# Designing a minibinder against a cyclophilin-like domain

A tryptophan on a β-strand presents its broad indole ring at the binding site of our target, a cyclophilin TM1367-like domain-containing protein from Rhodospirillales. The site also offers a tyrosine, several charged side chains, and loops bearing prolines and alanines.

Target sequence: MPKVKISVGRVALHVDLLDTPTAQAILAAVPFDSRATTWPGEVYFQAPVRAPLEGDALEVVQSGEIVFRSEGESIIIGYGPTPCSEGSEIRLAARANLWGRTSDDLTALSAVEAGDLVRVEAFDPA

The starting design is a helical minibinder of 63 residues: GIPPKELLRKSFKAADALKSGSEEAKQVAREMIKMAEEMLKEGPSENDRQILEFVINELRVRL

The predicted pose of the binder on its target:
Amino acid sequence: MPKVKISVGRVALHVDLLDTPTAQAILAAVPFDSRATTWPGEVYFQAPVRAPLEGDALEVVQSGEIVFRSEGESIIIGYGPTPCSEGSEIRLAARANLWGRTSDDLTALSAVEAGDLVRVEAFDPA
Amino acid sequence: GIPPKELLRKSFKAADALKSGSEEAKQVAREMIKMAEEMLKEGPSENDRQILEFVINELRVRL
């Protein structure tokens, strides 16, 4: 199963790719750099990827579900309630394609600041 | 008027349309920024303020 590593500031996440068109497009685009944007409960960044909205796109995610929003071509990592959430849910601003999962601890993302360097690259744990 | 969450959802489509460089897309984005700025003056909740500021930022950097 292919993996990518997402580095955001000082945080590193290992993402297991799903077998989806979005995941394939992301894997084909690595490695790339970006810059983080933040708002409460999530970190996101633009990726050089085009993928149409998939029929099973999510509006609410569970921790560890990594998504891609077609509008704005952004990878999104939700780790807590957002301004769009009700209660403890992690609610996205718009539906986004699930493309990967991580079991890494996401609480460290709360330390990410807007403008932090992002790098996404293939990861082979061989 | 329009709820801030709905303006947010529309702003993603507006931001995507700005890739065309068309003047129509730019005018839509400017109108949405103006609307968000006016809603900020109405003293929204903390969550709604964050949503409106996000809309403004995302559209301005793409104009």
């Amino acid at each position: 199963m292919p993996k990518v590593k997402i580095s955001v500031g000082r945080v590193a996440l290992h993402v297991d790719l799903l077998d989806t068109p979005t995941a394939q497009a992301i894997l084909a685009a690595v490695p790339f750099d970006s810059r983080a944007t933040t708002w409460p409960g999530e970190v996101y960044f633009q990726a050089p990827v085009r993928a149409p909205l998939e029929g099973d796109a999510l509006e609410v995610v569970q921790s560890g579900e990594i998504v891609f929003r077609s509008e704005g071509e952004s990878i999104i990592i939700g780790y807590g309630p957002t301004p769009c959430s009700e209660g403890s849910e992690i609610r996205l601003a718009a539906r986004a394609n699930l493309w990967g999962r991580t079991s890494d601890d996401l609480t460290a993302l709360s330390a990410v600041e807007a403008g932090d360097l992002v790098r996404v690259e293939a990861f082979d744990p061989a | 008027g329009i709820p801030p969450k709905e303006l947010l959802r529309k702003s993603f489509k507006a931001a995507d349309a700005l890739k065309s460089g068309s003047e129509e897309a730019k005018q839509v984005a400017r109108e949405m920024i103006k609307m968000a700025e006016e809603m900020l003056k109405e003293g929204p909740s903390e969550n709604d303020r964050q949503i409106l500021e996000f809309v403004i930022n995302e559209l301005r950097v793409r104009l």

On binder helix 1, Lys5 meets target Cys84, Leu8 lies against target Ala93, and Phe12 rests across target Arg69, Glu71, Ala93 and Ala94. On helix 3, Asn47, Gln50 and Ile51 gather around target Pro83, while Phe54 covers target Trp39 and Tyr44. All structures here are computed, so every effect on binding is a prediction and not a measurement.

## The alanine patch and the Pro83 loop

The first variant combines F12Q and R62Y, and the result is a large predicted loss of binding. Binder Phe12 has a broad contact on and beside the target alanines, whereas Arg62 only grazes target Gln46. Losing the aromatic ring is a plausible cause, but the mutations come together and the variant cannot be placed reliably on the target.

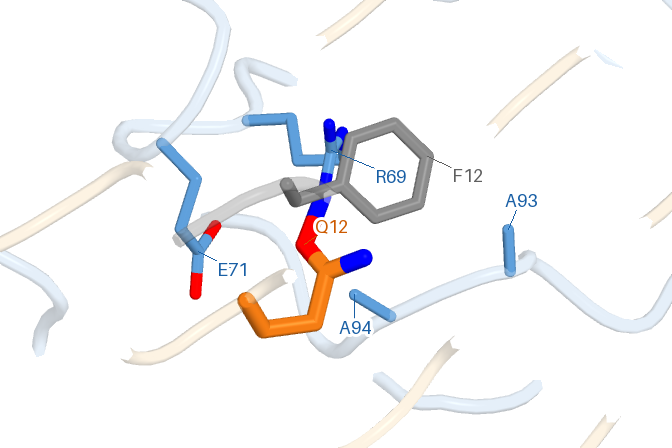
F12Q beside target Arg69, Glu71, Ala93 and Ala94, with the old side chain in gray, the new one in orange and target residues in blue. In every panel, a dashed line is a polar contact in that particular model; the discussion ignores those that don't recur across predictions.

With I51P, the binder is predicted to bind much more weakly. Its Ile51 normally leans on target Pro83, and the proline variant has no dependable modelled position. Proline lacks a backbone amide hydrogen, so it probably disturbs helix 3 as well as the packing.

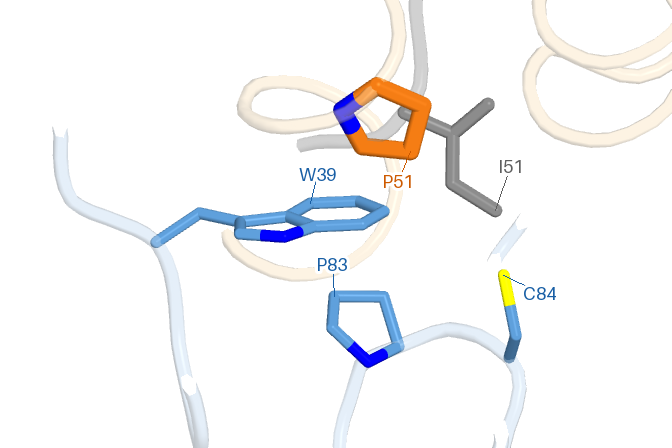
I51P with target Trp39, Pro83 and Cys84.

K13Q is predicted to be neutral. Neither lysine nor glutamine at this helix 1 position keeps a steady contact with the target, which fits the lack of effect. The mutation is not kept.

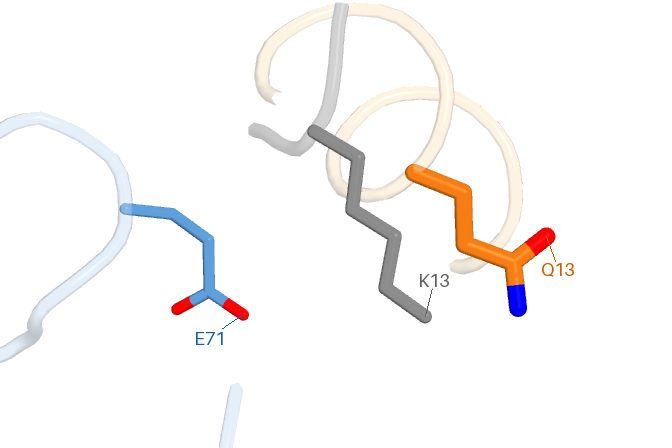
K13Q near target Glu71.

L8E is predicted to impair binding severely. Binder Leu8 sits against the methyl group of target Ala93, and with glutamate no convincing complex emerges. The likely problem is the cost of stripping water from a charge beside a nonpolar surface.

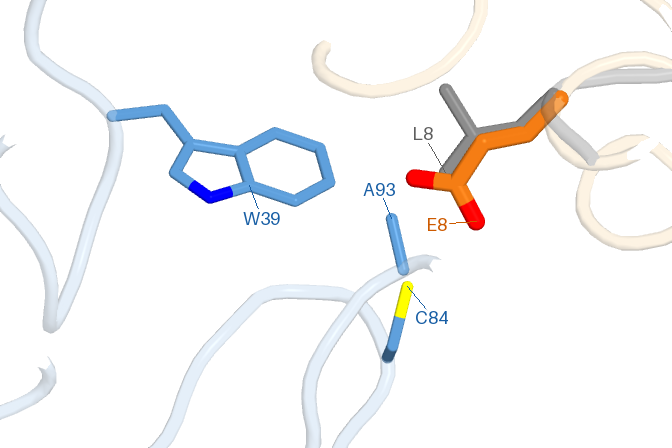
L8E overlaid on the earlier design's pose, with target Trp39, Cys84 and Ala93.

## Around Tyr44 and Glu71

E58N, still made on the starting design, brings a predicted gain. Binder Glu58 hydrogen-bonds to target Tyr44, whereas Asn58 merely brushes target Glu71. Elsewhere, binder Phe54 loses its contact with Tyr44 and binder Arg62 gains a salt bridge to Glu71. Removing a negative charge one turn away may free Arg62 for that pairing. This becomes the best design so far.

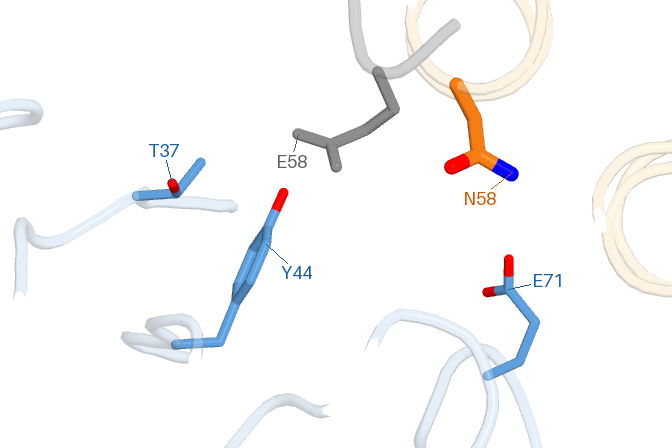
E58N with target Thr37, Tyr44 and Glu71.

Pairing F12Y with N47E makes the modelled interaction much weaker. Binder Phe12 covers the alanine patch and Asn47 touches target Pro83, but the contacts of their replacements are uncertain. An added hydroxyl could crowd the patch, or a new charge could suit the loop poorly, and this pair cannot tell us which.

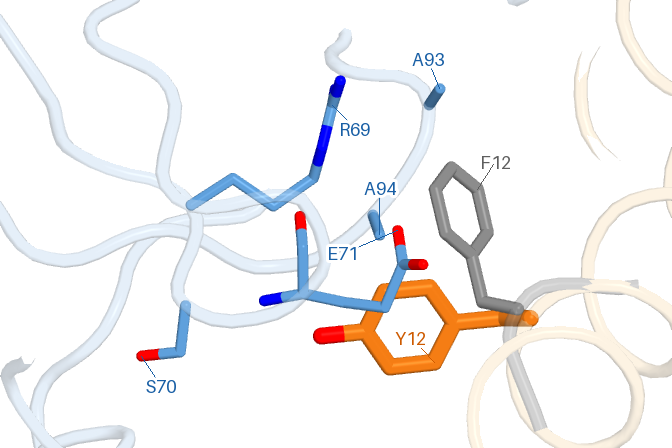
F12Y overlaid on the earlier pose, with target Arg69, Ser70, Glu71, Ala93 and Ala94.

## Pro40, Pro83 and Cys84

Together, K5R and I51W are predicted to be strongly deleterious. Binder Lys5 lies along target Cys84 and hydrogen-bonds to its backbone, while Ile51 now touches both Pro83 and Cys84 of the target. The variant finds no reliable fit, perhaps because the larger side chains crowd the same loop.

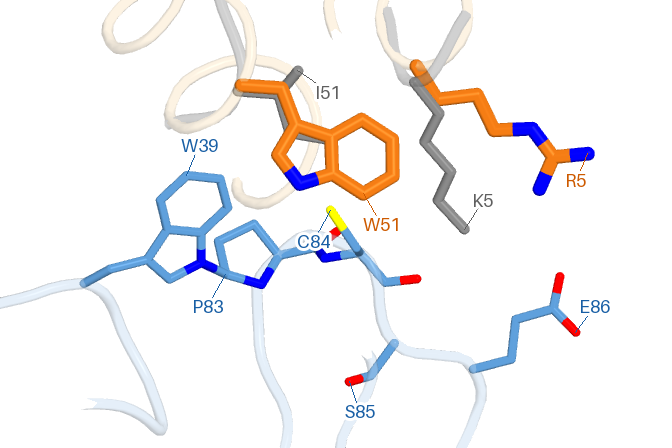
I51W and K5R overlaid on the earlier pose, with target Trp39 and Pro83 through Glu86.

A variant carrying L8F and Q50L shows a large predicted loss. Beforehand, binder Leu8 contacts target Ala93, and Gln50 contacts target Pro40 and Pro83; afterwards, the arrangement is too uncertain to read. Both new residues are hydrophobic, which suggests that nonpolar character alone is not enough.

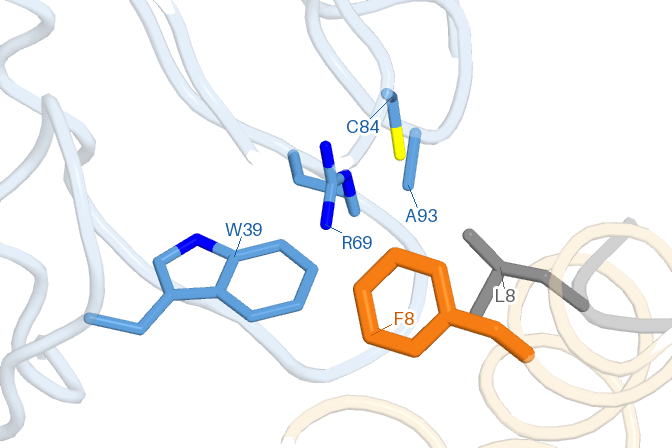
L8F with target Trp39, Arg69, Cys84 and Ala93.

The combination of K5S and I51V is predicted to bind far more weakly. Serine is probably too short to reach the target Cys84 backbone as lysine does, and valine offers the loop less surface than isoleucine. Without a trustworthy model of the complex, both explanations remain inferences.

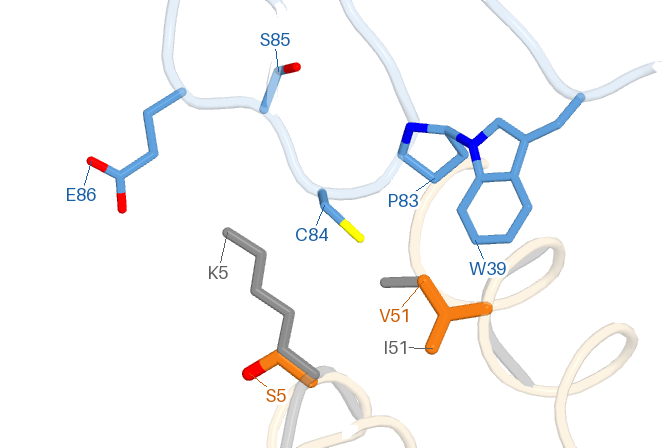
I51V and K5S overlaid on the earlier pose, with target Trp39 and Pro83 through Glu86.

Q50H is predicted to improve binding. Binder His50 touches the same target residues as the glutamine, Pro40 and Pro83, so the contacts alone do not explain the gain. A flat imidazole may sit more snugly against proline rings. His50 joins Asn58 in the best design so far.

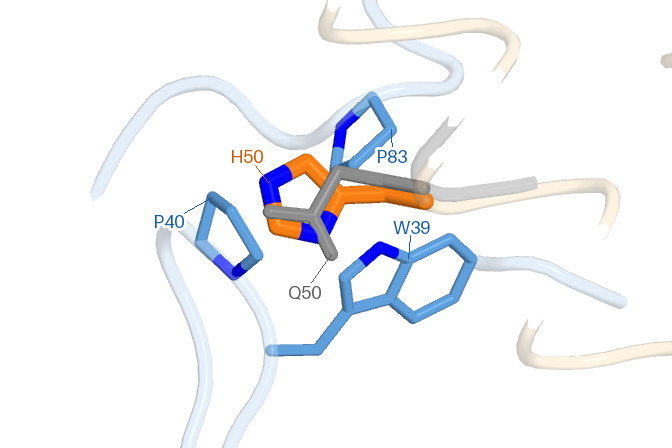
Q50H with target Trp39, Pro40 and Pro83.

## From Arg69 to Glu73

F12E with N58Q gives a large predicted loss, and the binder's placement becomes unclear. Binder Asn58 only skims target Glu71, while Phe12 lies against it and the alanine patch. A glutamate at position 12 would give up ring packing and might repel Glu71, although its effect is not isolated.

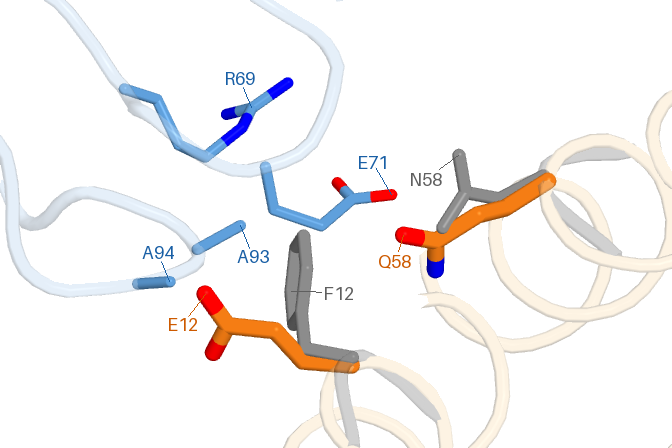
F12E and N58Q overlaid on the earlier pose, with target Arg69, Glu71, Ala93 and Ala94.

When F12M is paired with N47R, the modelled interaction gets far weaker. Binder Met12 still reaches target Arg69, Glu71 and Ala94 but not Ala93, which binder Phe54 now touches. Binder Arg47 stays against target Pro83 and adds hydrogen bonds to the backbone there and at Ser85, while binder Lys5 loses its bond to target Cys84. New hydrogen bonds need not make up for contacts lost elsewhere.

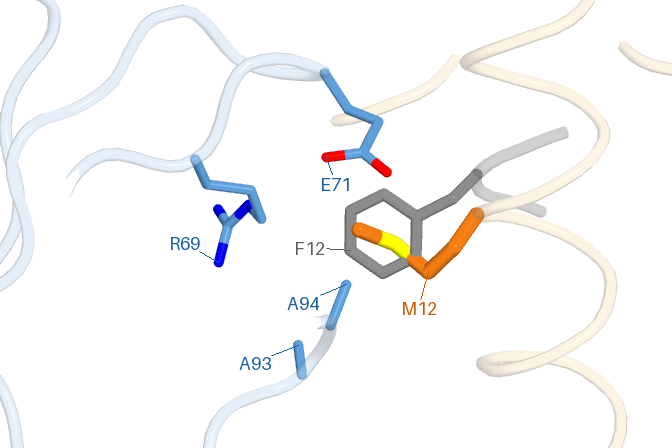
F12M with target Arg69, Glu71, Ala93 and Ala94.

K19R leaves predicted binding essentially unchanged. In the best design so far, Lys19 on helix 1 has no steady target partner. Arginine forms a salt bridge with target Glu73 but also approaches target Arg50, so attraction and repulsion may cancel. The variant is set aside.

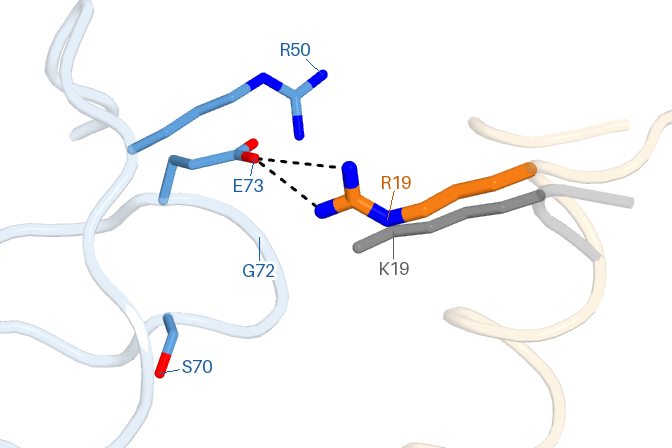
K19R with target Arg50, Ser70, Gly72 and Glu73.

K5Y and F12H in combination are predicted to impair binding greatly, and no clear bound arrangement emerges. Tyrosine lacks the flexible, amine-tipped chain that binder Lys5 extends to target Cys84. Histidine offers the alanine patch a smaller, more polar ring than phenylalanine. Either change could be responsible.

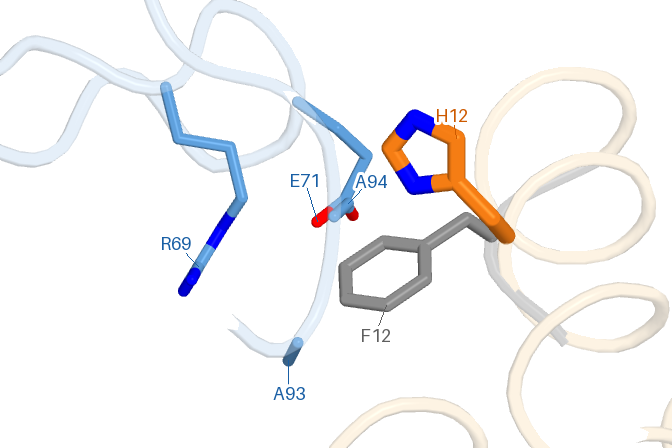
F12H overlaid on the earlier pose, with target Arg69, Glu71, Ala93 and Ala94.

## Trp39 and the surrounding surface

Combining K19R with F54R makes the modelled interaction stronger. Binder Phe54 at this stage lies against target Trp39 and Tyr44. Arg54 keeps that packing and adds a salt bridge to target Glu42 and a hydrogen bond to Tyr44, despite the nearby positive charge of target Arg69. Binder Arg19 again pairs with target Glu73 near Arg50, and binder Leu8 gains contact with Trp39.

Since K19R alone is predicted to be neutral, F54R probably drives the gain: arginine can lie against aromatic rings while also engaging polar partners. Both mutations are carried forward.

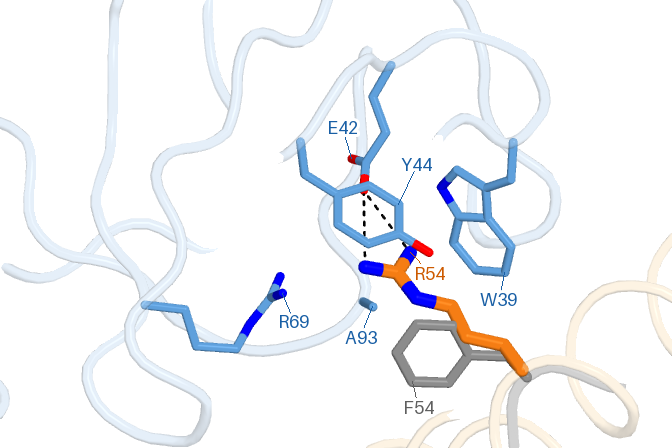
F54R with target Trp39, Glu42, Tyr44, Arg69 and Ala93.

D16F together with N47P is predicted to be highly deleterious. Binder Asp16 rests against target Glu71 and Asn47 against target Pro83, but the variant cannot be positioned with confidence. Phenylalanine may be too bulky for that polar edge, or proline may disturb helix 3.

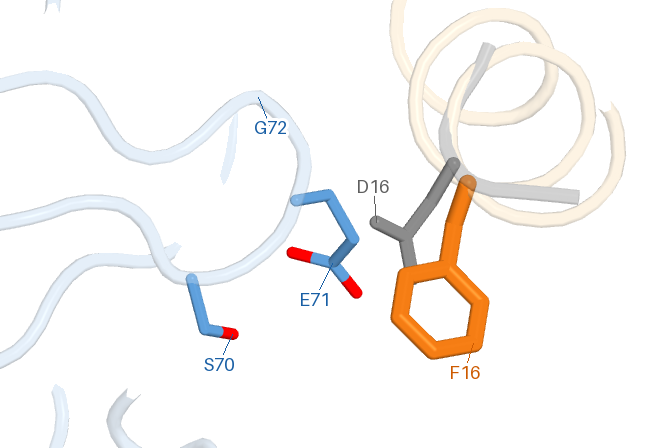
D16F overlaid on the earlier pose, with target Ser70, Glu71 and Gly72.

With L8I and N58E, the binder is predicted to bind more tightly. Ile8 keeps leucine's contacts with target Trp39 and Ala93, and binder Arg9 now lies against target Ala94. Binder Asn58 has no steady contact by this point, while the restored Glu58 lightly touches target Tyr44 and Arg69.

Isoleucine may fit better, or glutamate may now be favored beside binder Arg54, and the pair does not separate these effects. Both are kept. Given the earlier predicted gain from E58N, the value of a residue may depend on its neighbors.

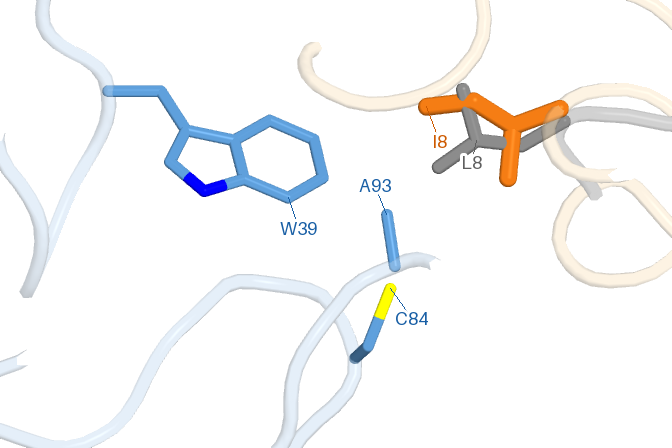
L8I with target Trp39, Cys84 and Ala93.

I8K produces a large predicted loss. Binder Ile8 nestles against target Trp39 and Ala93, and the lysine variant has no credible bound position. Taken with L8E, this suggests that the spot tolerates neither sign of charge.

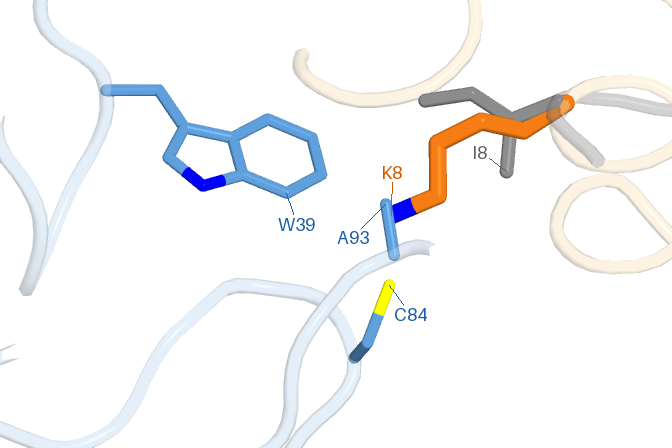
I8K overlaid on the earlier pose, with target Trp39, Cys84 and Ala93.

## The whole interface

The best design overall comes from the L8I and N58E variant: GIPPKELIRKSFKAADALRSGSEEAKQVAREMIKMAEEMLKEGPSENDRHILERVINELRVRL

It differs from the start by L8I, K19R, Q50H and F54R, and is predicted to bind much more tightly.

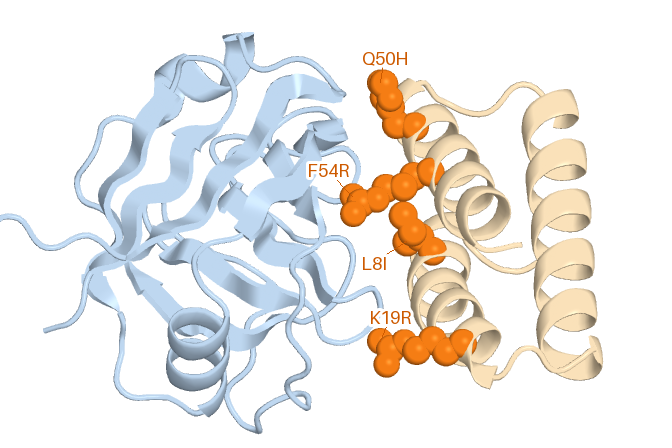
The final complex, with the target in pale blue, the binder in pale orange and the side chains that differ from the start as orange spheres.

On binder helix 1, the predictions favor a branched aliphatic residue at position 8, against target Trp39 and Ala93, and phenylalanine at position 12, across the alanine patch. Every replacement of Phe12 comes with a large predicted loss, although always alongside another mutation.

Facing the target's Pro40, Pro83 and Cys84, they favor histidine at binder position 50 and keeping Lys5, Asn47 and Ile51, with the evidence for those three coming mostly from paired mutations. At position 54 they favor arginine, which combines packing on target Trp39 with polar bonds to Glu42 and Tyr44. Binder positions 13, 19 and 58 appear more accommodating, each accepting more than one polar residue.

The models argue against charge at position 8 and proline at position 51 and, less directly, against resizing the side chains that meet target Cys84. What they favor is closely fitted nonpolar packing, with charged groups added where that packing survives and the target offers a partner.